The target is the HTH merR-type domain of multidrug-efflux transporter 1 regulator from Bacillus subtilis.

Target sequence: YYSIGEVSKLANVSIKALRYYDKIDLFKPAYVDPDTSYRYYTDSQLIHLDLIKSLKYIGTPLEEMKKAQDL

Starting antibody Fv, numbered sequentially along each chain: VH: QVQLVQSGAEVKKPGASVKVSCKASGYTLTSKAVHWVRQAPGQGLEWMGYISFTRGTAKYNEKFRGKATMTSDTSASTAYMELSSLRSDDTAVYYCARLAKGEPHLAYWGQGTTVTVSS VL: DIVMTQSPSTLSASVGDRVTITCKASQDLDDEVAWYQQKPGKAPKLLISDADDLESGVPSRFSGSGSGTEFTLTISSLQPDDFATYFCQQDYDEILTFGQGTKLEIK

The two are predicted to dock like this:
Amino acid sequence: YYSIGEVSKLANVSIKALRYYDKIDLFKPAYVDPDTSYRYYTDSQLIHLDLIKSLKYIGTPLEEMKKAQDL
Amino acid sequence: QVQLVQSGAEVKKPGASVKVSCKASGYTLTSKAVHWVRQAPGQGLEWMGYISFTRGTAKYNEKFRGKATMTSDTSASTAYMELSSLRSDDTAVYYCARLAKGEPHLAYWGQGTTVTVSS
Amino acid sequence: DIVMTQSPSTLSASVGDRVTITCKASQDLDDEVAWYQQKPGKAPKLLISDADDLESGVPSRFSGSGSGTEFTLTISSLQPDDFATYFCQQDYDEILTFGQGTKLEIK
């Protein structure tokens, strides 16, 4: 697992953005510690995050970004 | 509405031990851990660790390993912290606290328990 | 370990003043800072989370800002109820670290 802080640095995405993506179900952590509420992600999720970044960069609407992940 | 109610003030002699309780009530089920924070007289806040109600295990700040023992009684919604081999520099107010729903912020605090260690 | 350093340690001000309290981190925290208010004999109260998110029921004269390594708490117009000690706290990792506190006193 990678912590949310580690993902933020590796993917160059703010922690605030990652929390928002969780809130709106766009990009959810693989594991949330039940005692600390701290968010953790898998290696494979970093690939999916790259897709989200690319779609956001070109102005893709949220609902279209969610559909792209389902494929 | 979450409420945390702690046990009353304690006066102890050096070498004794003390056990502080923290009873949780309310409808929040988002966090199963109780954190402990200490504040020495005239000093700042110092995180001591937490006890998990779901796992029954504790995580300690290294500074307090061996000094503090954190336990829980899930059926009573109560967390405990025992301090052993008390010294005068263990004199402090000890708070229990819990996280906000889904967020790593200490939103709910007990009223504090004053522990005084004097000879 | 992450170190949180507050300035000033003590601040004297009058009702109606605008005051700013600063917290510096030993590393980049993004926005993972909370602010607490503590009155004598009372438990700390959470005011602000994630650097700038005001908690419910907290007066709008309180605001937070900052990212990275420097964070501020601002009170735009001090009220009598605001004289207290203020703490910043990092929650960037699972280890909670507080600043040493800033005592806000009446002038």
């Amino acid at each position: 697992y990678y912590s949310i802080g580690e993902v933020s640095k590796l993917a160059n995405v703010s922690i605030k953005a990652l929390r928002y993506y969780d809130k709106i179900d766009l990009f959810k952590p693989a594991y949330v510690d039940p005692d600390t509420s701290y968010r953790y992600y898998t290696d494979s999720q970093l690939i999916h995050l790259d897709l989200i970044k690319s779609l956001k960069y070109i102005g893709t609407p949220l609902e279209e970004m969610k559909k792209a992940q389902d494929l | 509405q979450v409420q945390l109610v702690q046990s009353g003030a304690e006066v102890k002699k050096p070498g004794a031990s003390v056990k502080v309780s923290c009873k949780a009530s309310g409808y929040t089920l988002t966090s199963k851990a109780v954190h402990w924070v200490r504040q020495a007289p005239g000093q700042g806040l110092e995180w001591m660790g937490y006890i998990s109600f779901t796992r029954g295990t504790a995580k300690y700040n290294e500074k307090f390993r061996g000094k503090a023992t954190m336990t829980s009684d899930t059926s009573a919604s109560t967390a405990y912290m025992e301090l052993s081999s008390l010294r005068s520099d263990d004199t402090a107010v000890y708070y229990c606290a819990r996280l906000a729903k889904g967020e790593p912020h200490l939103a709910y605090w007990g009223q504090g328990t004053t522990v005084t260690v004097s000879s | 370990d992450i170190v949180m350093t507050q300035s000033p340690s003590t601040l004297s001000a009058s009702v109606g003043d605008r005051v700013t309290i600063t917290c510096k981190a030993s590393q980049d925290l993004d926005d993972e800072v909370a602010w607490y208010q503590q009155k004598p004999g009372k438990a700390p109260k959470l005011l602000i989370s994630d650097a700038d998110d005001l908690e419910s029921g907290v007066p709008s004269r309180f605001s937070g800002s900052g990212s990275g390594t420097e964070f501020t708490l601002t009170i735009s117009s001090l009220q009598p109820d605001d004289f207290a000690t203020y703490f910043c706290q990092q929650d960037y990792d699972e280890i909670l670290t507080f600043g040493q506190g800033t005592k806000l006193e009446i002038k």

All structures and binding outcomes here are computed predictions, with no experimental measurements behind them.

We begin with heavy p.Thr30Met, at a CDR-H1 threonine that has no steady contact with the target. The edit appears inconsequential for predicted binding, so the starting design remains the parent, the best design so far. Methionine makes no lasting contact either, which probably explains the indifference.

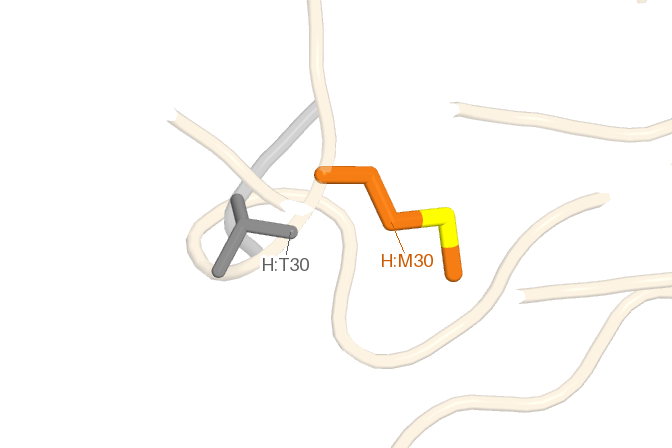
Heavy p.Thr30Met, with the old side chain in gray and the new in orange; target residues, otherwise blue, are too distant to be drawn. Throughout, dashed lines are the polar contacts of just the one model drawn; some don't hold up in repeat predictions, and the text doesn't count them.

Light p.Glu32Gln neutralises a CDR-L1 glutamate that lies against target Ile15 and forms a salt bridge with target Arg19. Under this variant, interaction with the target is expected to be about the same, and the parent stays. Glutamine keeps the packing and hydrogen-bonds to the arginine, suggesting that a polar group serves here without a charge.

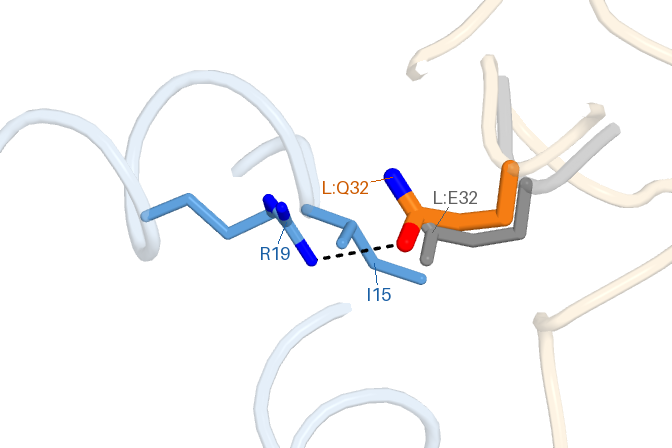
Light p.Glu32Gln with target Ile15 and Arg19.

Heavy p.Arg55Thr comes with light p.Asp93Thr. The CDR-H2 arginine pairs with target Asp33 and Asp35, hydrogen-bonds to target Tyr31 and rests on target Pro34; the CDR-L3 aspartate only grazes target Tyr38. The predicted call is little change in binding, and neither edit is kept. Heavy Thr55 loses the arginine's contacts, while new backbone hydrogen bonds join light Thr93 to target Tyr38 and heavy Gly102 and Glu103 to target Ser37. Gains and losses may cancel.

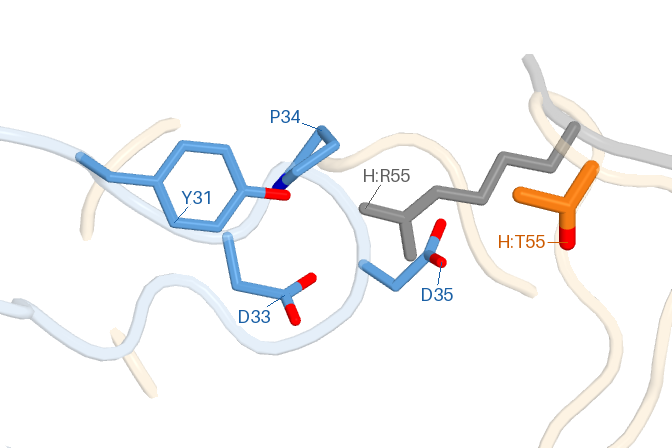
Heavy p.Arg55Thr with target Tyr31, Asp33, Pro34 and Asp35.

Next, heavy p.Ala100Pro changes a CDR-H3 residue with no stable contact, and light p.Asp31Glu lengthens a CDR-L1 acid paired with target Arg19. With these edits, the modelled binder grips the target about the same, so the parent stands. The proline just reaches target Ser37, and the glutamate gives up the salt bridge and brushes target Lys16. That bridge may be dispensable, or offset by new heavy-chain contacts.

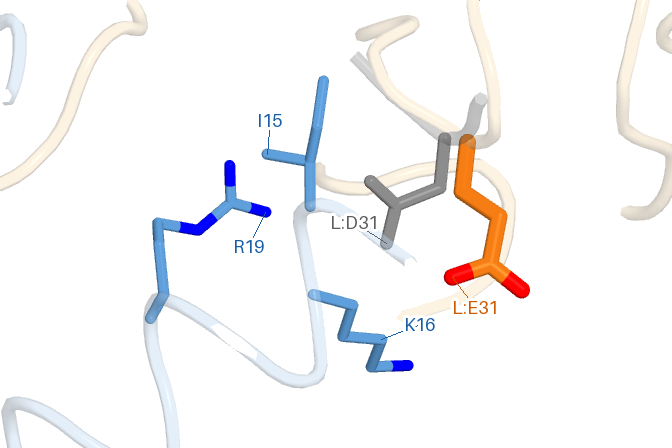
Light p.Asp31Glu with target Ile15, Lys16 and Arg19.

Light p.Asp30Ser shortens a CDR-L1 residue that sits against target Ile15 and hydrogen-bonds to its backbone. The edit appears neutral for predicted binding and is not retained. The variant cannot be placed reliably on the target, so contacts offer no explanation.

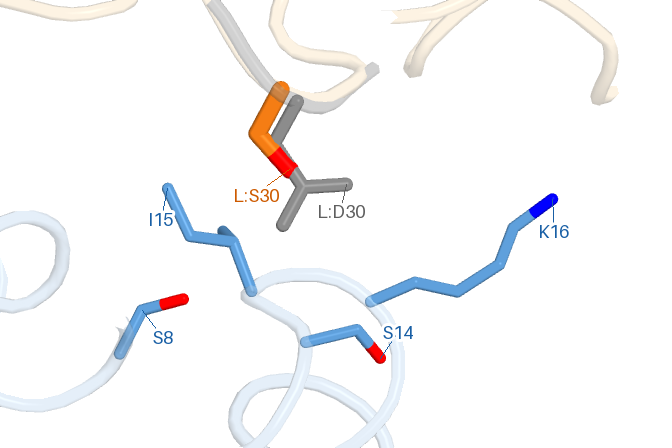
Light p.Asp30Ser with target Ser8, Ser14, Ile15 and Lys16.

Now combine heavy p.Glu103Leu and p.Pro104Gln with light p.Asp30Ile and p.Glu32Phe. In CDR-H3, heavy Glu103 skims target Arg19, Ser37 and Arg39, and heavy Pro104 skims target Thr36 and Ser37. Both light-chain acids touch target Ile15, and light Glu32 also pairs with target Arg19. Under this variant, interaction is predicted to be disfavoured, and the edits are dropped. No dependable bound structure emerges. Trading acids for hydrophobic groups near basic target residues may be costly, but no single edit can be blamed.

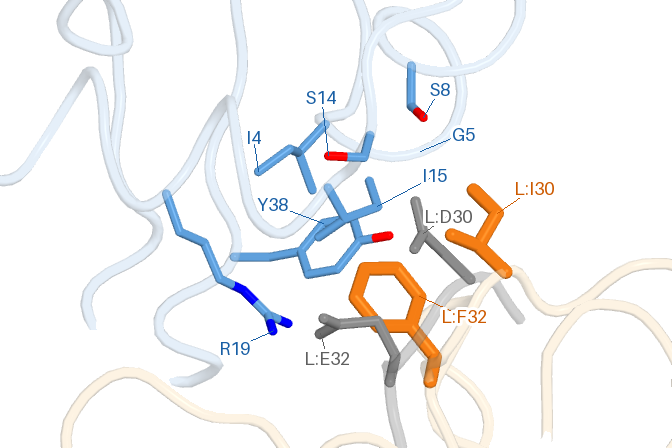
Light p.Glu32Phe and p.Asp30Ile with target residues including Ser14, Ile15, Arg19 and Tyr38.

Heavy p.Pro104Thr changes only that CDR-H3 proline, with its faint contacts to target Thr36 and Ser37. The predicted call is enhanced binding, and this variant becomes the parent. Threonine settles against target Ser37. Elsewhere, heavy Gly102 makes a backbone hydrogen bond to the same serine, heavy Ser31 bonds to the backbone of target Asp35, and heavy Lys32 meets target Pro34. Replacing a rigid ring with a small polar side chain plausibly lets the loop seat more closely.

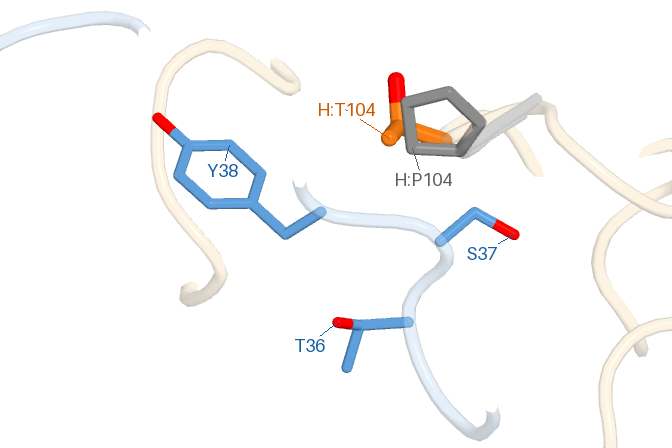
Heavy p.Pro104Thr with target Thr36, Ser37 and Tyr38.

Light p.Tyr92Lys replaces a CDR-L3 tyrosine that covers target Gly5 and Ile15 and bonds through its backbone to target Tyr38. With this edit, the modelled binder probably grips the target worse, and the parent is unchanged. Lysine loses those contacts and sits near target Lys9, while several heavy-chain hydrogen bonds disappear. Repulsion between the positive charges is a likely contributor.

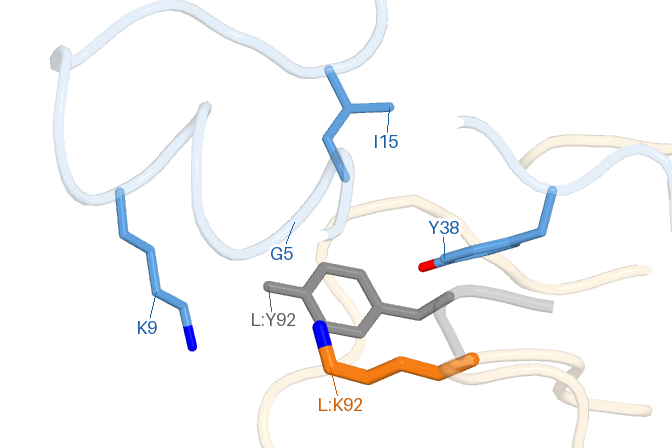
Light p.Tyr92Lys with target Gly5, Lys9, Ile15 and Tyr38.

Heavy p.Ser31Thr is paired with light p.Glu32Gln. The CDR-H1 serine bonds to the backbone of target Asp35, and the glutamate engages target Ile15 and Arg19. The pair appears slightly beneficial to predicted binding, and both edits enter the parent. Threonine keeps the hydrogen bond and adds packing against target Asp35, while glutamine again turns a salt bridge into a hydrogen bond. The extra methyl group may help, since the glutamine alone made little difference in an earlier parent, but threonine is not tested by itself.

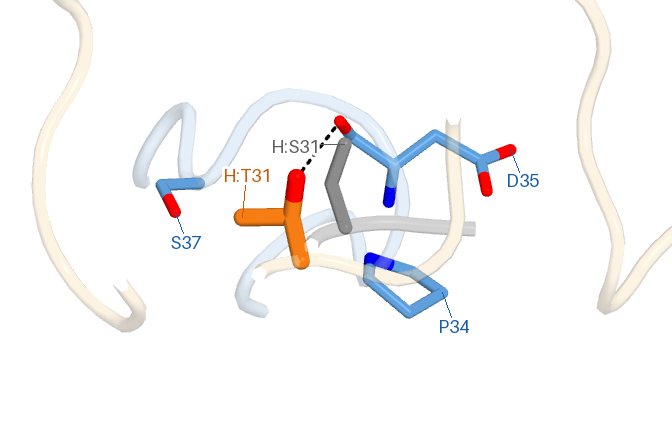
Heavy p.Ser31Thr with target Pro34, Asp35 and Ser37.

Consider heavy p.Lys32Asn, p.Phe53Leu and p.Leu99Ile together with light p.Asp30Ser. Heavy Lys32 in CDR-H1 holds target Pro34 by packing and a backbone-to-backbone hydrogen bond, heavy Phe53 in CDR-H2 grazes target Asp35, and heavy Leu99 in CDR-H3 leans on target Thr36. Light Asp30 contacts target Ser14 and Ile15. Under this variant, interaction is expected to be essentially unaffected, and nothing is carried forward. Asparagine adds packing against target Asp35, but the new leucine and isoleucine make less contact, and serine loses the hydrogen bond to target Ile15. These small shifts may balance.

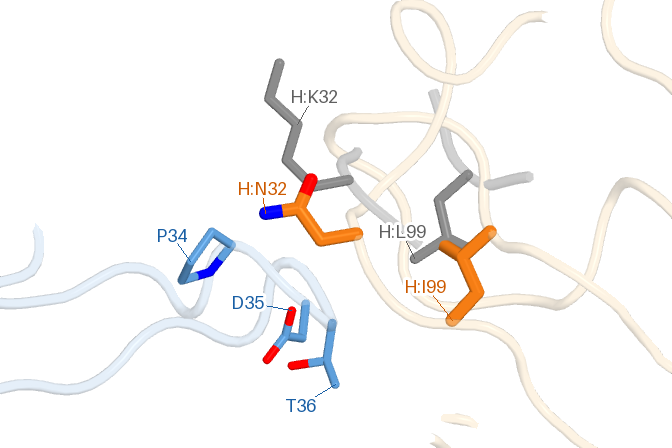
Heavy p.Lys32Asn and p.Leu99Ile with target Pro34, Asp35 and Thr36.

Heavy p.Thr54Ile alters a CDR-H2 residue at the fringe of target Pro34 and Asp35. The predicted call is no real effect on binding, so the parent stays. Isoleucine packs against target Pro34, but heavy Thr31 and Lys32 lose their hydrogen bonds to the target backbone. One loop seems to gain at its neighbour's expense.

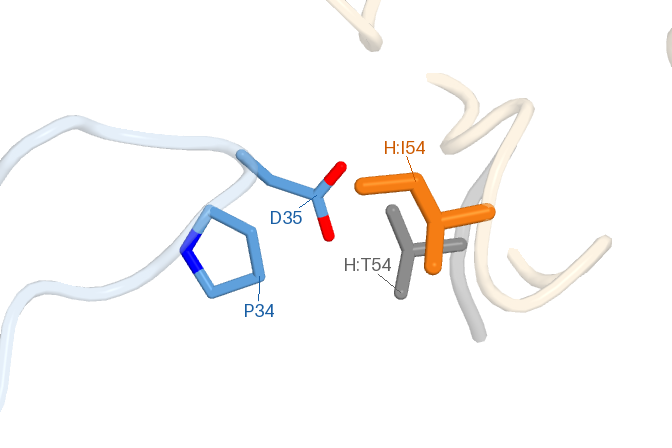
Heavy p.Thr54Ile with target Pro34 and Asp35.

Heavy p.Thr104Glu replaces the threonine that, in the current parent, rests on target Ser37 and hydrogen-bonds to target Arg19. With this edit, the binder is predicted to grip the target worse, and threonine is retained. The bound arrangement is too uncertain to interpret. An acid near arginine sounds attractive, but glutamate may be too long or too costly to strip of water here.

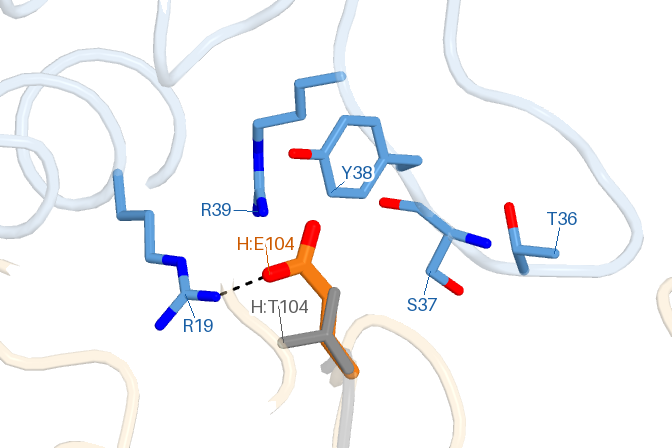
Heavy p.Thr104Glu with target Arg19, Thr36, Ser37, Tyr38 and Arg39.

Heavy p.Lys32Val and light p.Gln32Tyr change the lysine bonded to target Pro34 and the glutamine touching target Ile15 and Arg19. The combination appears detrimental to predicted binding and is discarded. Valine only brushes target Pro34 and Asp35, heavy Thr31 loses its hold on that aspartate, and tyrosine lies against target Tyr38 instead of the glutamine's partners. A loosened CDR-H1, the bulky ring, or both could be responsible.

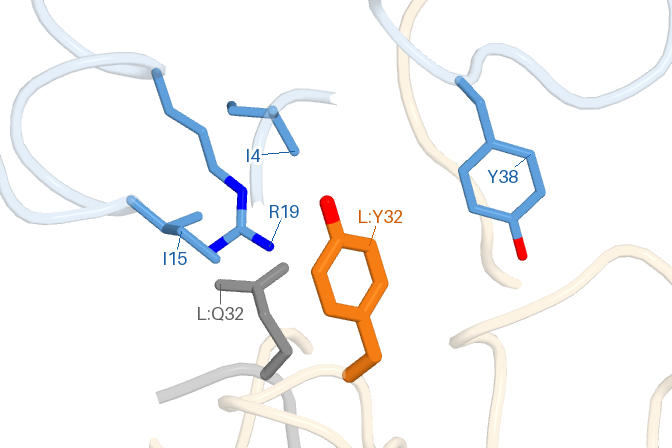
Light p.Gln32Tyr with target Ile4, Ile15, Arg19 and Tyr38.

Take heavy p.Lys32Asn and p.Ala100Glu with light p.Asp91His and p.Glu94Pro. Heavy Lys32 holds target Pro34, and heavy Ala100 grazes target Ser37. In CDR-L3, light Asp91 skims target Tyr38, while light Glu94 bonds to target Thr36 and Tyr40, packs against target Thr36 and Tyr38, and lies near target Asp33. Under this variant, interaction is predicted to be favoured, and all four edits pass into the parent. Histidine makes a backbone hydrogen bond to target Tyr38, and proline keeps the packing on that residue; contacts at the edited heavy positions hardly change. Relief of repulsion from target Asp33 may outweigh the lost hydrogen bonds, although the edits' contributions cannot be separated.

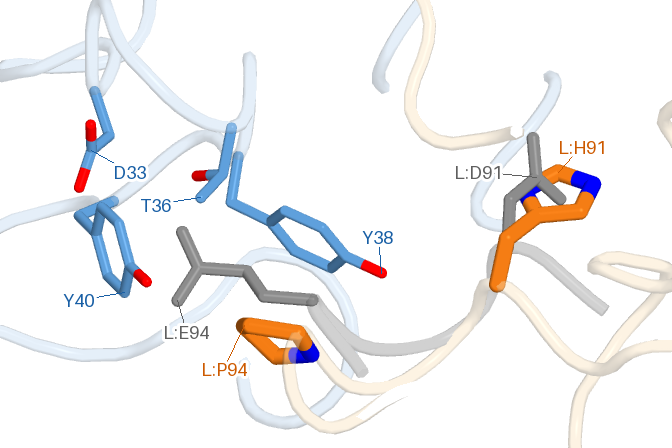
Light p.Glu94Pro and p.Asp91His with target Asp33, Thr36, Tyr38 and Tyr40.

Heavy p.Leu99His comes with light p.Tyr92Asn. The leucine rests on target Thr36; the tyrosine covers target Gly5 and Ile15 and now hydrogen-bonds to target Lys9. The predicted call is enhanced binding, and both edits are kept. Histidine maintains the leucine's contact, whereas asparagine only grazes target Gly5, Ile15 and Tyr38. The gains lie in CDR-H1, where heavy Thr31 reaches target Thr36, and heavy Asn32 adds a bond to the backbone of target Pro34 and packing against target Asp35. The benefit may therefore be indirect, and either edit could supply it.

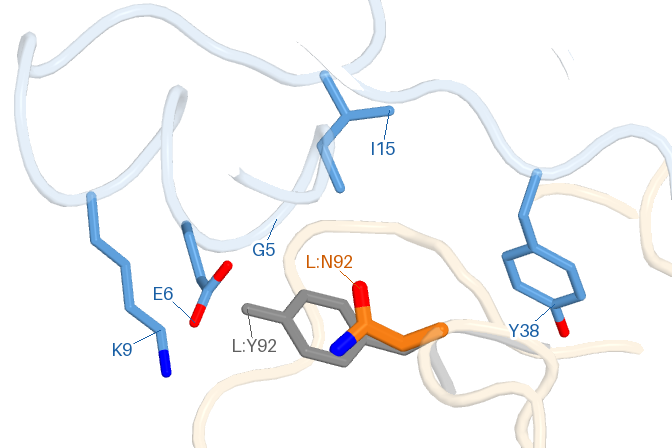
Light p.Tyr92Asn with target Gly5, Glu6, Lys9, Ile15 and Tyr38.

This variant is the best overall and is predicted to bind far better than the start, with moderate confidence in its modelled interface. It carries heavy p.Ser31Thr, p.Lys32Asn, p.Leu99His, p.Ala100Glu and p.Pro104Thr, and light p.Glu32Gln, p.Asp91His, p.Tyr92Asn and p.Glu94Pro.

Final design: VH: QVQLVQSGAEVKKPGASVKVSCKASGYTLTTNAVHWVRQAPGQGLEWMGYISFTRGTAKYNEKFRGKATMTSDTSASTAYMELSSLRSDDTAVYYCARHEKGETHLAYWGQGTTVTVSS VL: DIVMTQSPSTLSASVGDRVTITCKASQDLDDQVAWYQQKPGKAPKLLISDADDLESGVPSRFSGSGSGTEFTLTISSLQPDDFATYFCQQHNDPILTFGQGTKLEIK

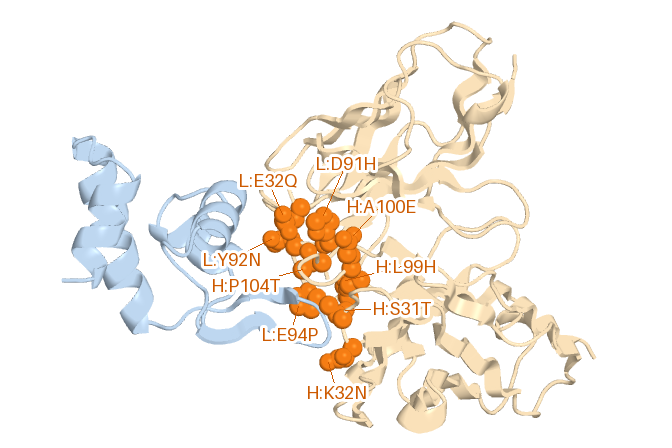
The whole final complex, with the target in pale blue, the binder in pale orange and side chains that differ from the start as orange spheres.

The predictions favour a binder that fits closely along target Asp33 to Tyr38, with many hydrogen bonds involving backbone. Compact heavy Thr31, Asn32 and Ala33 hold target Pro34 and Asp35, supported by the hydroxyl of heavy Ser52, while the rings of heavy Tyr50 and His99 meet target Thr36. Heavy Arg55 complements target Asp33 and Asp35, though it may be replaceable. Target Ser37 suits the backbone of heavy Gly102 and Glu103 and a small, uncharged threonine at heavy 104. Target Tyr38 suits backbone bonds from light His91 and Asp93 and nonpolar packing from light Pro94. Beyond this stretch, the acid of heavy Glu103 pairs with target Arg19, and polar light Asp30 and Gln32 lie against target Ile15.

The predictions disfavour glutamate at heavy 104 and probably lysine at light 92, near target Lys9. On the weaker evidence of combined edits, they also favour avoiding an acid at light 94, aromatic rings at light 32, and changes that pull CDR-H1 away from the target backbone.